The target was a phosphoglycolate phosphatase-like HAD superfamily hydrolase from Actinomycetes.

Target sequence: MSIEHIVWDWNGTLFGDGGALIESTIEAFRTAGLPAVTRELYQERHQQPIPAFYDRLAGRQLSDDEQAGLAEHFRAAYLARRDTIPLTHDAEDCLRKWHGSGRTQSLLSMYPHDELKPLVAKAGIADYFTQVDGLRDGEPGRKAPHLRNQLGKLGLEPSTVLLIGDSVDDANAARECGTQFRLYHAGRDALHARDHFVGMHIVDSLSEAVAQVI

Starting minibinder sequence: MFDEEFDEEFNKEFFKEYYEEIKELFEEAENDPEAGLSARYLIMEFFMYPGAEEGFKRYLPKEDYEELMKILKDFAEKNGINIKSLSKFRIQ

Predicted structure:
């Protein structure tokens, strides 16, 4: 119960982009003339790396041209949506409530740092965070090293830190660094079906996670 | 608490280990179709992300980095993977 700091993930957690990610993939498959992707199929088959995900969605090994085309169609569809993506519906209330408790919070994302900072500023929430870190060029592609580095810079004891995120990479980072963890599942906008996260402490809202440690 | 030497040493270890894993995968890919498929996915992921190369370039010894790039490009050429057509957008 003695959480002194929250580390927030961005995509799929504070940033409500799960629906846009799913819809953009559905649109990419449609534009490519490939079999229709439902939301349920997306959530059942989502995985990394993304090329393997596309093969799994298609039910076959796609050609390199098909893979490249899907990536381009997805990118166009997602970028067309990005400027209208809201924060997760309870995100700002959670940030405000935690701030009002006198405790600190930070943002840690694997989204490119130079793109993250403007999005955080546009959302009007930058001042809630003692630190905002996205992924910089030449840095490791997993969250655990970044979490360790951020906690070290902030002088935080991992056992007093809660990481809130939506992915297995977040859960692994928390375990490796020794933080507490809550898996946020966005329901219909989650990238995986709920049973993908069996054994984790799942919350169905950000407010639920904060309420458990406030 | 952190300084540049600490972060640099961690990053060197990370990219060295990953480089060794990649070499093993591509050796296996010569004779194992499942490893071959995994190698193909790795090449696609590597070249779809704008910063993926930078970590290896920055933290590997120059000879190892050059060997890595040769391994990836030779495999891509042999298998008809069009590296230039792979554009980037990272999905979290």
């Amino acid at each position: 119960m003695s959480i002194e700091h929250i580390v927030w993930d961005w995509n799929g957690t504070l940033f409500g982009d799960g629906g846009a990610l799913i819809e953009s993939t559905i649109e990419a498959f449609r534009t490519a003339g490939l079999p229709a992707v439902t939301r349920e199929l997306y959530q059942e088959r989502h995985q990394q790396p993304i090329p393997a995900f596309y093969d799994r969605l298609a039910g076959r090994q796609l050609s390199d041209d098909e893979q490249a085309g899907l990536a381009e169609h997805f990118r166009a569809a997602y970028l067309a949506r990005r400027d209208t993506i809201p924060l997760t519906h309870d995100a700002e209330d959670c940030l405000r409530k935690w701030h009002g408790s006198g405790r600190t919070q930070s943002l840690l994302s694997m989204y490119p740092h130079d793109e993250l900072k403007p999005l955080v500023a546009k959302a009007g929430i930058a001042d809630y965070f003692t630190q905002v870190d996205g992924l910089r060029d030449g840095e490791p592609g997993r969250k655990a090293p970044h979490l360790r580095n951020q906690l070290g810079k902030l002088g935080l004891e991992p056992s007093t830190v809660l990481l809130i995120g939506d992915s297995v990479d977040d859960a692994n980072a928390a375990r490796e660094c020794g933080t507490q963890f809550r898996l946020y599942h966005a329901g219909r906008d989650a990238l995986h079906a709920r049973d993908h996260f069996v054994g984790m402490h799942i919350v169905d809202s950000l407010s639920e996670a904060v309420a458990q440690v406030i | 608490m952190f300084d540049e030497e600490f972060d640099e040493e961690f990053n060197k270890e990370f990219f060295k280990e990953y480089y060794e894993e990649i070499k093993e995968l591509f050796e296996e890919a010569e004779n194992d179709p499942e490893a071959g498929l995994s190698a193909r996915y790795l090449i696609m992921e590597f070249f779809m992300y704008p910063g993926a190369e930078e970590g290896f370039k920055r933290y590997l010894p120059k000879e190892d980095y050059e060997e890595l790039m040769k391994i990836l490009k030779d495999f891509a050429e042999k298998n008809g993977i069009n590296i230039k057509s792979l554009s980037k957008f990272r999905i979290q």

Every structure and outcome here came from a model's prediction, and none was measured in a laboratory.

## Round 1: Position 41

We begin in the binder's second helix, with Y to V at position 41. Predicted affinity fell sharply. Y41 had rested against target P51, A52 and D55 and hydrogen-bonded to D55, whereas the valine variant could not be placed with confidence. Valine was probably too short to cover that surface, and it had no hydroxyl. The starting design remained the current lead.

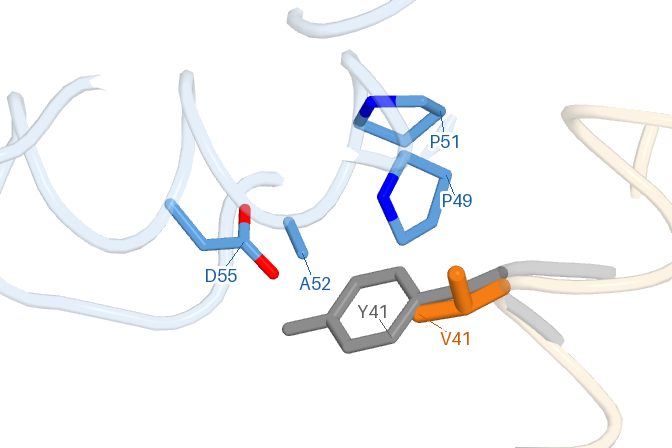
Y to V at position 41, overlaid on the earlier pose, with the old side chain gray, the new one orange and target P49, P51, A52 and D55 blue. Each close-up shows one of several predicted models, with close polar atoms joined by dashes; the description keeps to bonds found in a majority of the models.

## Round 2: Positions 6 and 41

Next came F to L at position 6, in a loop, and Y to F at position 41. The pair ranked far lower, leaving no reliable pose. Phenylalanine kept the ring but lacked the hydroxyl that had bonded to target D55. Binder F6 had made no steady contact, so that hydroxyl was the likelier cause, though it was not tested alone.

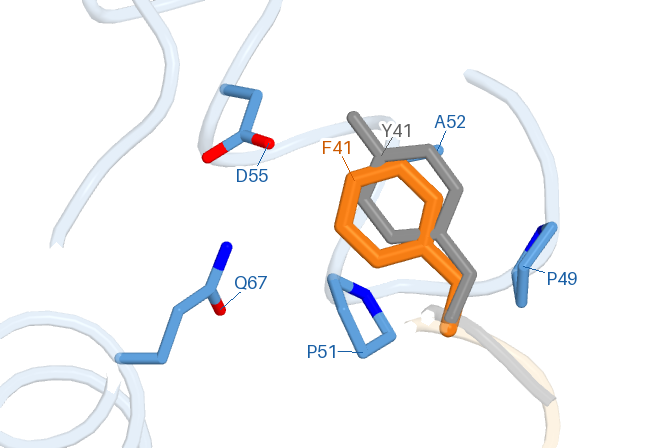
Y to F at position 41, overlaid on the earlier pose near target P51, A52 and D55.

## Round 3: Position 41

With Y to K at position 41, the design was far less likely to bind, by the model. Lysine could in principle have paired with target D55, yet no dependable pose emerged. A flexible, charged chain apparently could not substitute for tyrosine's flat ring and hydroxyl.

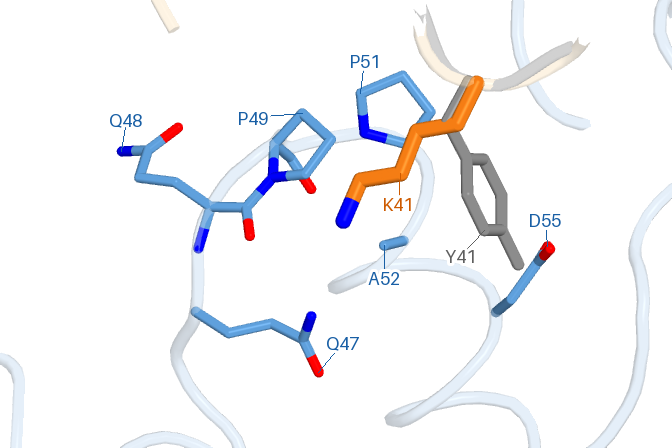
Y to K at position 41, overlaid on the earlier pose near target P49, P51, A52 and D55.

## Round 4: Position 40

One residue away, R to N at position 40 was predicted to weaken binding greatly. R40 had formed a salt bridge with target D64 and a hydrogen bond to the backbone of L62. With asparagine, the binder's placement became uncertain, plausibly because both reach and positive charge were gone.

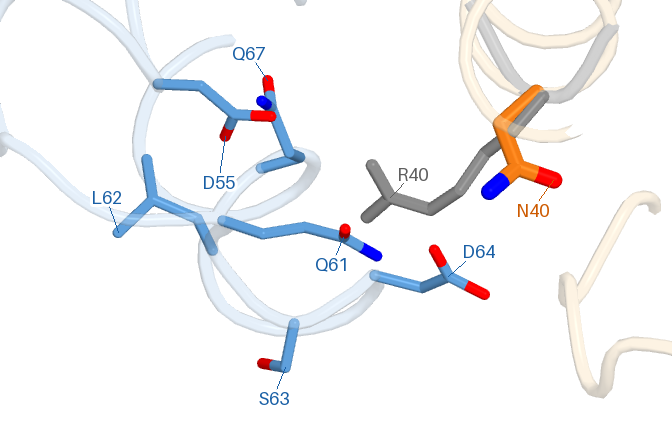
R to N at position 40, overlaid on the earlier pose near target D55, Q61, L62 and D64.

## Round 5: Positions 87 and 89

In the fifth helix, S to E at position 87 and F to Y at position 89 left predicted affinity about level and were not kept. Position 87 lost its hydrogen bond to target E72, and the ring at 89 moved from target F74 and R75 to A68 and E72. New contacts, including a hydrogen bond from binder S85 to target D65, may have balanced the losses.

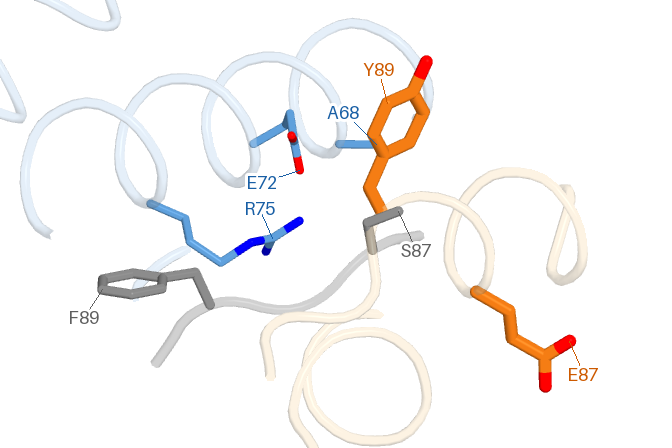
S to E at position 87 and F to Y at position 89, with the old binder overlaid on the new pose near target A68, E72 and R75.

## Round 6: Positions 59 and 91

Y to Q at position 59 and I to L at position 91 ranked about the same as the current lead, which stayed. Position 59, in the third helix, only grazed the target either way. In the tail, I91 had nestled against target I50 and F74, while L91 made a backbone hydrogen bond to R75. The pose shifted and binder F10 gained target H146 and N149, perhaps in compensation.

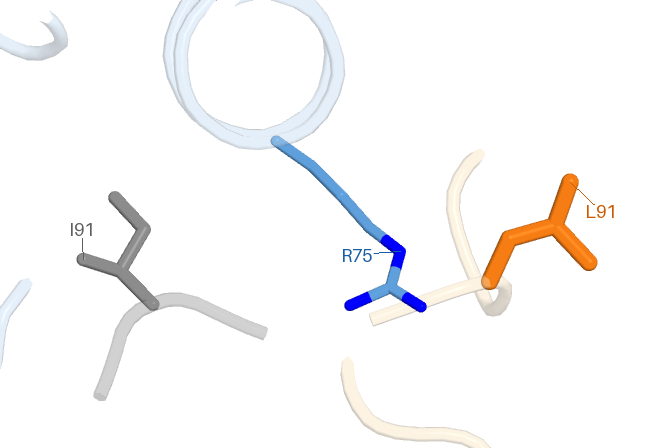
I to L at position 91, with the old binder overlaid on the new pose near target R75.

## Round 7: Positions 45 and 88

E to R at position 45, together with K to L at position 88, was predicted to impair binding severely, and no convincing pose remained. E45, in the second helix, had leaned on target P49, while K88, in the fifth, had only brushed R75. Neither had formed a salt bridge with the target, so the contacts did not explain so large a loss or assign it to one replacement.

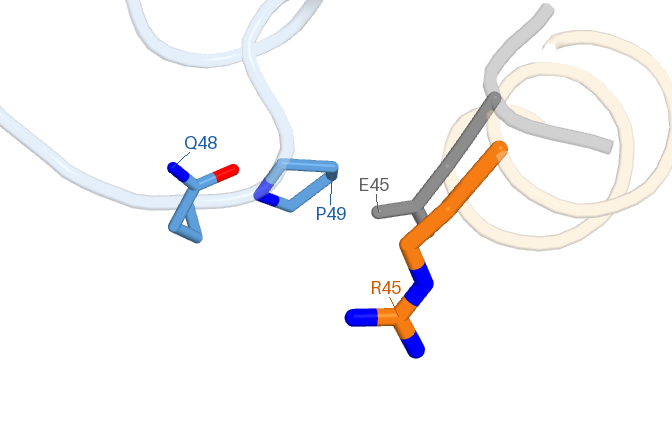
E to R at position 45, beside target Q48 and P49.

## Round 8: Positions 2 and 10

Near the amino terminus, F to N at position 2 and F to E at position 10 made little difference to predicted binding and were set aside. Position 2 let go of target K153. E10, in the first helix, still lay against target P145 and added a salt bridge to R148, which may have offset the lost packing.

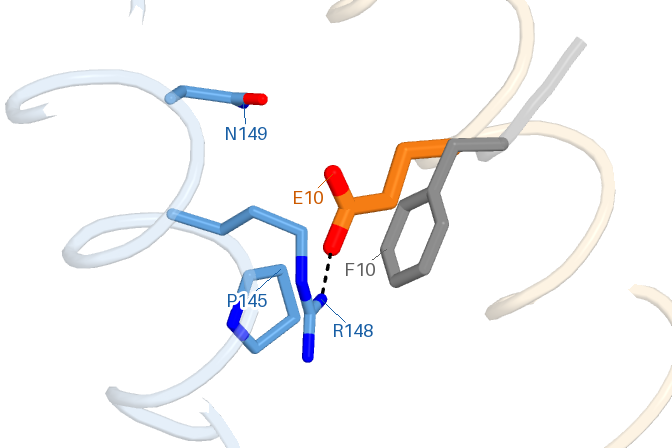
F to E at position 10, beside target P145, R148 and N149.

## Round 9: Position 37

Back in the second helix, L to E at position 37 ranked lower. Leucine had sat against target Q61, but glutamate found no steady partner, and the pose moved. Binder M44 also lost target D64. Gains elsewhere, including a salt bridge from binder D7 to target K153, apparently fell short, and the starting design was still the current lead.

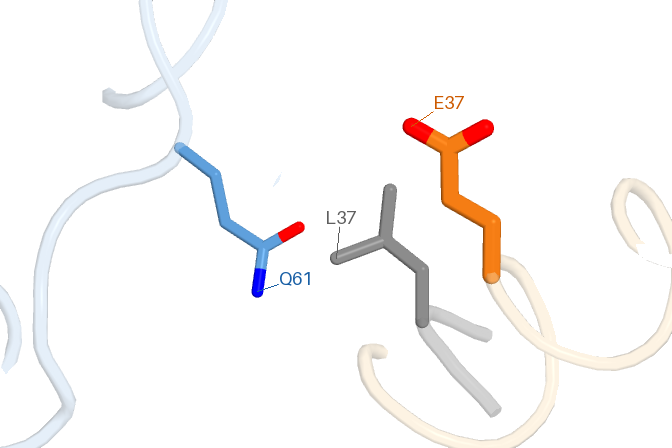
L to E at position 37, beside target Q61.

## Round 10: Positions 14 and 92

F to Y at position 14 came with Q to F at position 92. Predicted affinity rose, and this became the current lead. In the first helix, Y14 kept target P140, exchanged R142 for P145 and hydrogen-bonded to the backbone of G141. At the binder's tip, Q92 had scarcely reached target Q48, whereas F92 settled against Y111. A ring with a hydroxyl plausibly suited the prolines and backbone of that target loop, but either replacement could have supplied the gain.

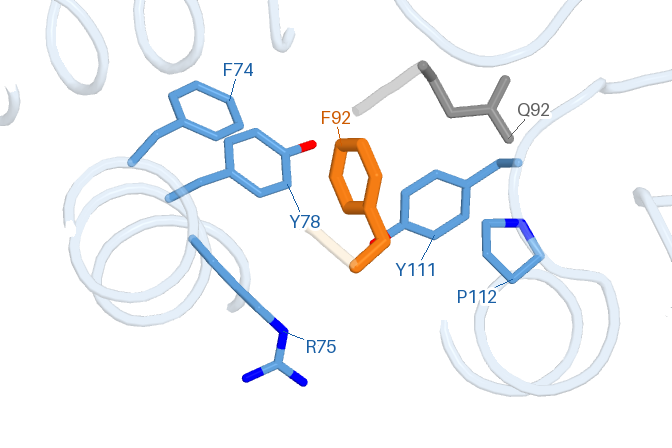
Q to F at position 92, with the old binder overlaid on the new pose near target F74, R75, Y78 and Y111.

## Round 11: Positions 11 and 89

N to I at position 11 and F to R at position 89 were predicted to strengthen binding, and both were carried forward. Position 11 merely skimmed the target, first at P140 and then at G138. R89 kept the packing against target A68 and E72 that F89 had by then adopted, and added salt bridges to D65 and E72. Matching that acidic helix seemed the likelier source of the gain, though it was not isolated.

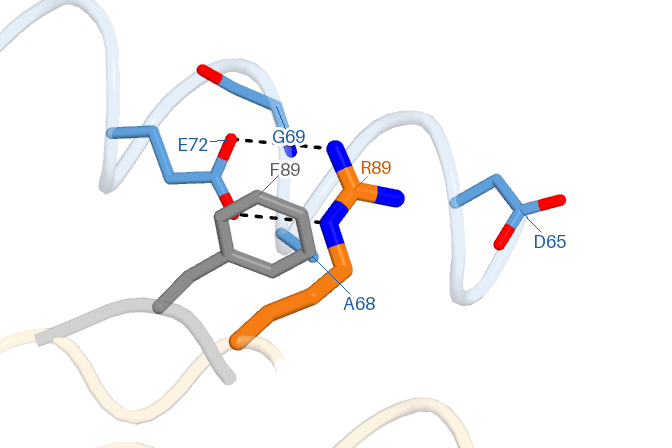
F to R at position 89, beside target D65, A68, G69 and E72.

## Round 12: Positions 6 and 89

F to Y at position 6 with R to M at position 89 ranked far below the current lead. There, binder F6 had been tucked among target E139, P140, P145, H146 and N149, but Y6 held no steady contact. Uncharged M89 lost the salt bridges and only grazed target A68 and A71. A poorly accommodated hydroxyl, the missing charge or both could have been responsible.

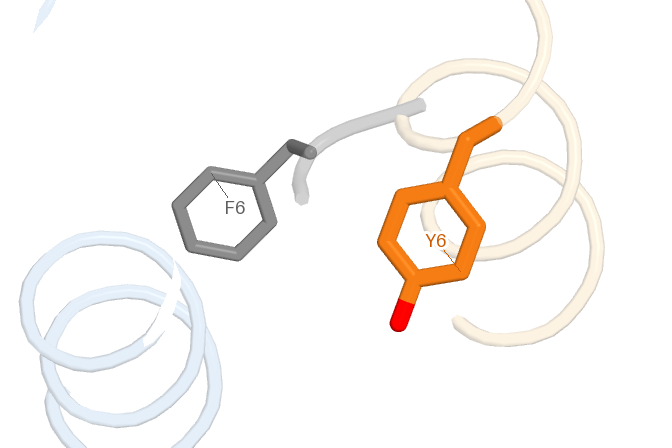
F to Y at position 6, with the old binder overlaid on the new pose and no target residue near enough to draw.

## Round 13: Positions 5 and 40

After E to T at position 5 and R to A at position 40, predicted affinity fell steeply. Loop position 5 lost a backbone hydrogen bond to target N149. Alanine gave up everything R40 had held, including salt bridges to target D55 and D64 and the bond to the L62 backbone. Given round 4, losing arginine was probably the greater cost.

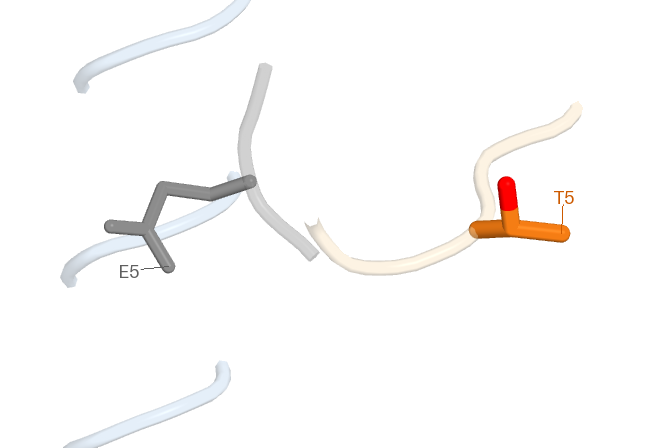
E to T at position 5, with the old binder overlaid on the new pose and no target residue within drawing range.

## Round 14: Position 86

L to Y at position 86, in the fifth helix, left the ranking essentially unchanged and was not adopted. Leucine had hardly met target D64, while tyrosine hydrogen-bonded to it and pressed against D64 and Q67. However, binder M44 lost target D64, and R89 lost its salt bridge to target D65, suggesting a trade between neighbors.

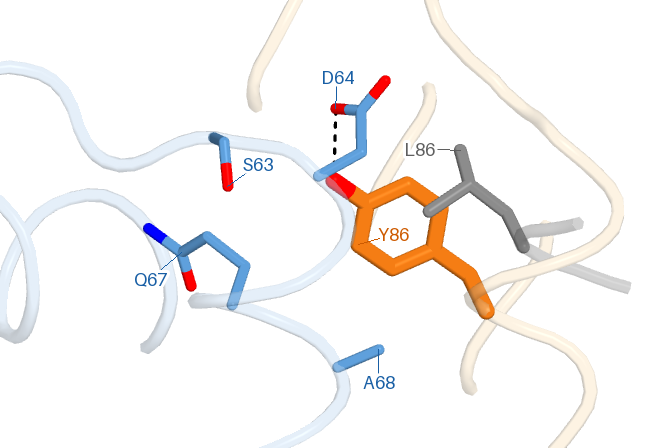
L to Y at position 86, beside target S63, D64, Q67 and A68.

## Round 15: Positions 15 and 44

With F to L at position 15 and M to I at position 44, predicted binding held roughly steady, so the current lead stayed. F15, in the first helix, had covered target G138 and E139, but leucine only brushed G138. In the second helix, I44 kept target P51 and released D64 and Q67. Meanwhile, binder Y14 switched its hydrogen bond from target G141 to R142.

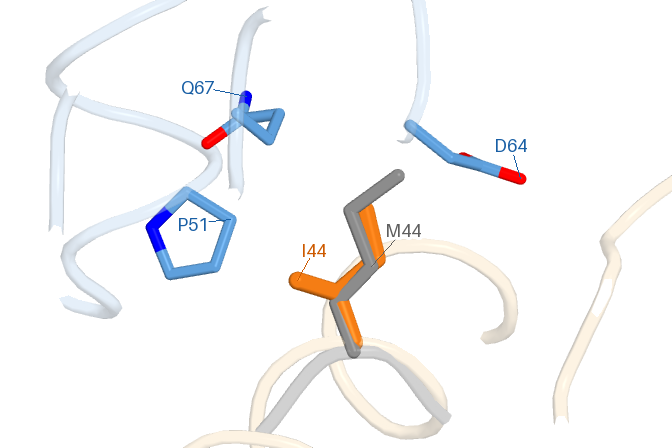
M to I at position 44, beside target P51, D64 and Q67.

## Round 16: Position 44

On its own, M to I at position 44 was predicted to improve binding and was kept. I44 again touched only target P51, so its contacts did not explain the gain. A compact, less flexible side chain may have fitted better, and far away, binder F2 gained target K153 and L154. The comparison suggested that leucine at position 15 had cancelled this benefit in the previous round.

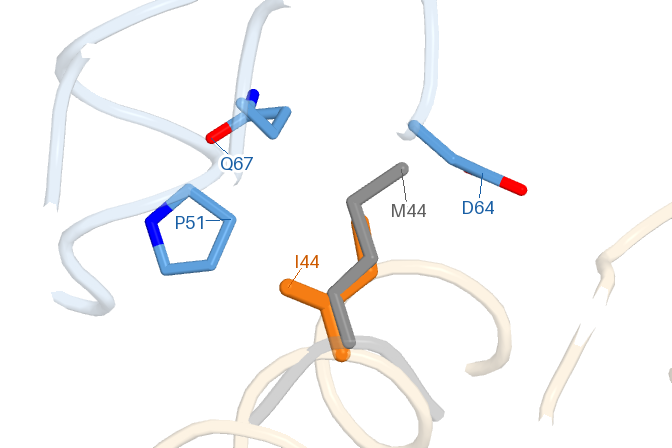
M to I at position 44 as a single replacement, beside target P51, D64 and Q67.

## What the predictions favored

That design was the best overall and ranked far above the start, carrying I11, Y14, I44, R89 and F92.

Final sequence: MFDEEFDEEFIKEYFKEYYEEIKELFEEAENDPEAGLSARYLIIEFFMYPGAEEGFKRYLPKEDYEELMKILKDFAEKNGINIKSLSKRRIF

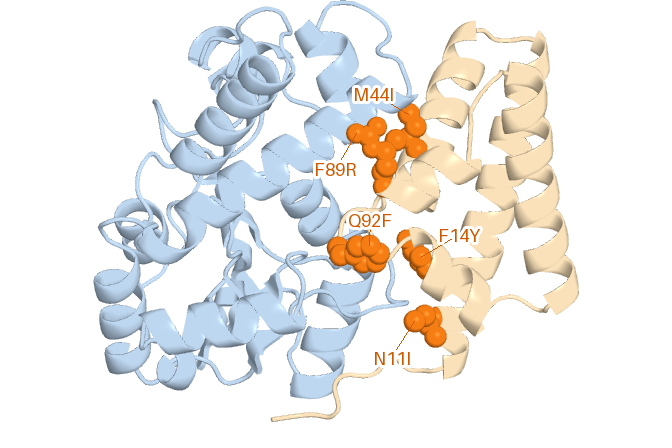
The final complex, with the target pale blue, the binder pale orange and side chains that differ from the start as orange spheres.

In the binder's second helix, the predictions favored arginine at 40 to reach target D55, D64 and the L62 backbone, and tyrosine at 41 to cover P51 and A52 while bonding to D55. Isoleucine was preferred to methionine at 44, against target P51.

Along the target stretch from G138 to N149, they favored aromatic rings, namely binder F6, Y14 and F15. Opposite target D65 and E72, they favored a long, positive side chain, binder R89. These preferences rested on paired replacements, as did the case for I11 and F92, so they were less certain.

The clearest things to avoid were shortening and neutralizing binder R40, replacing Y41 and putting glutamate at 37. Tyrosine at 6 with methionine at 89, and arginine at 45 with leucine at 88, were also strongly disfavored as pairs.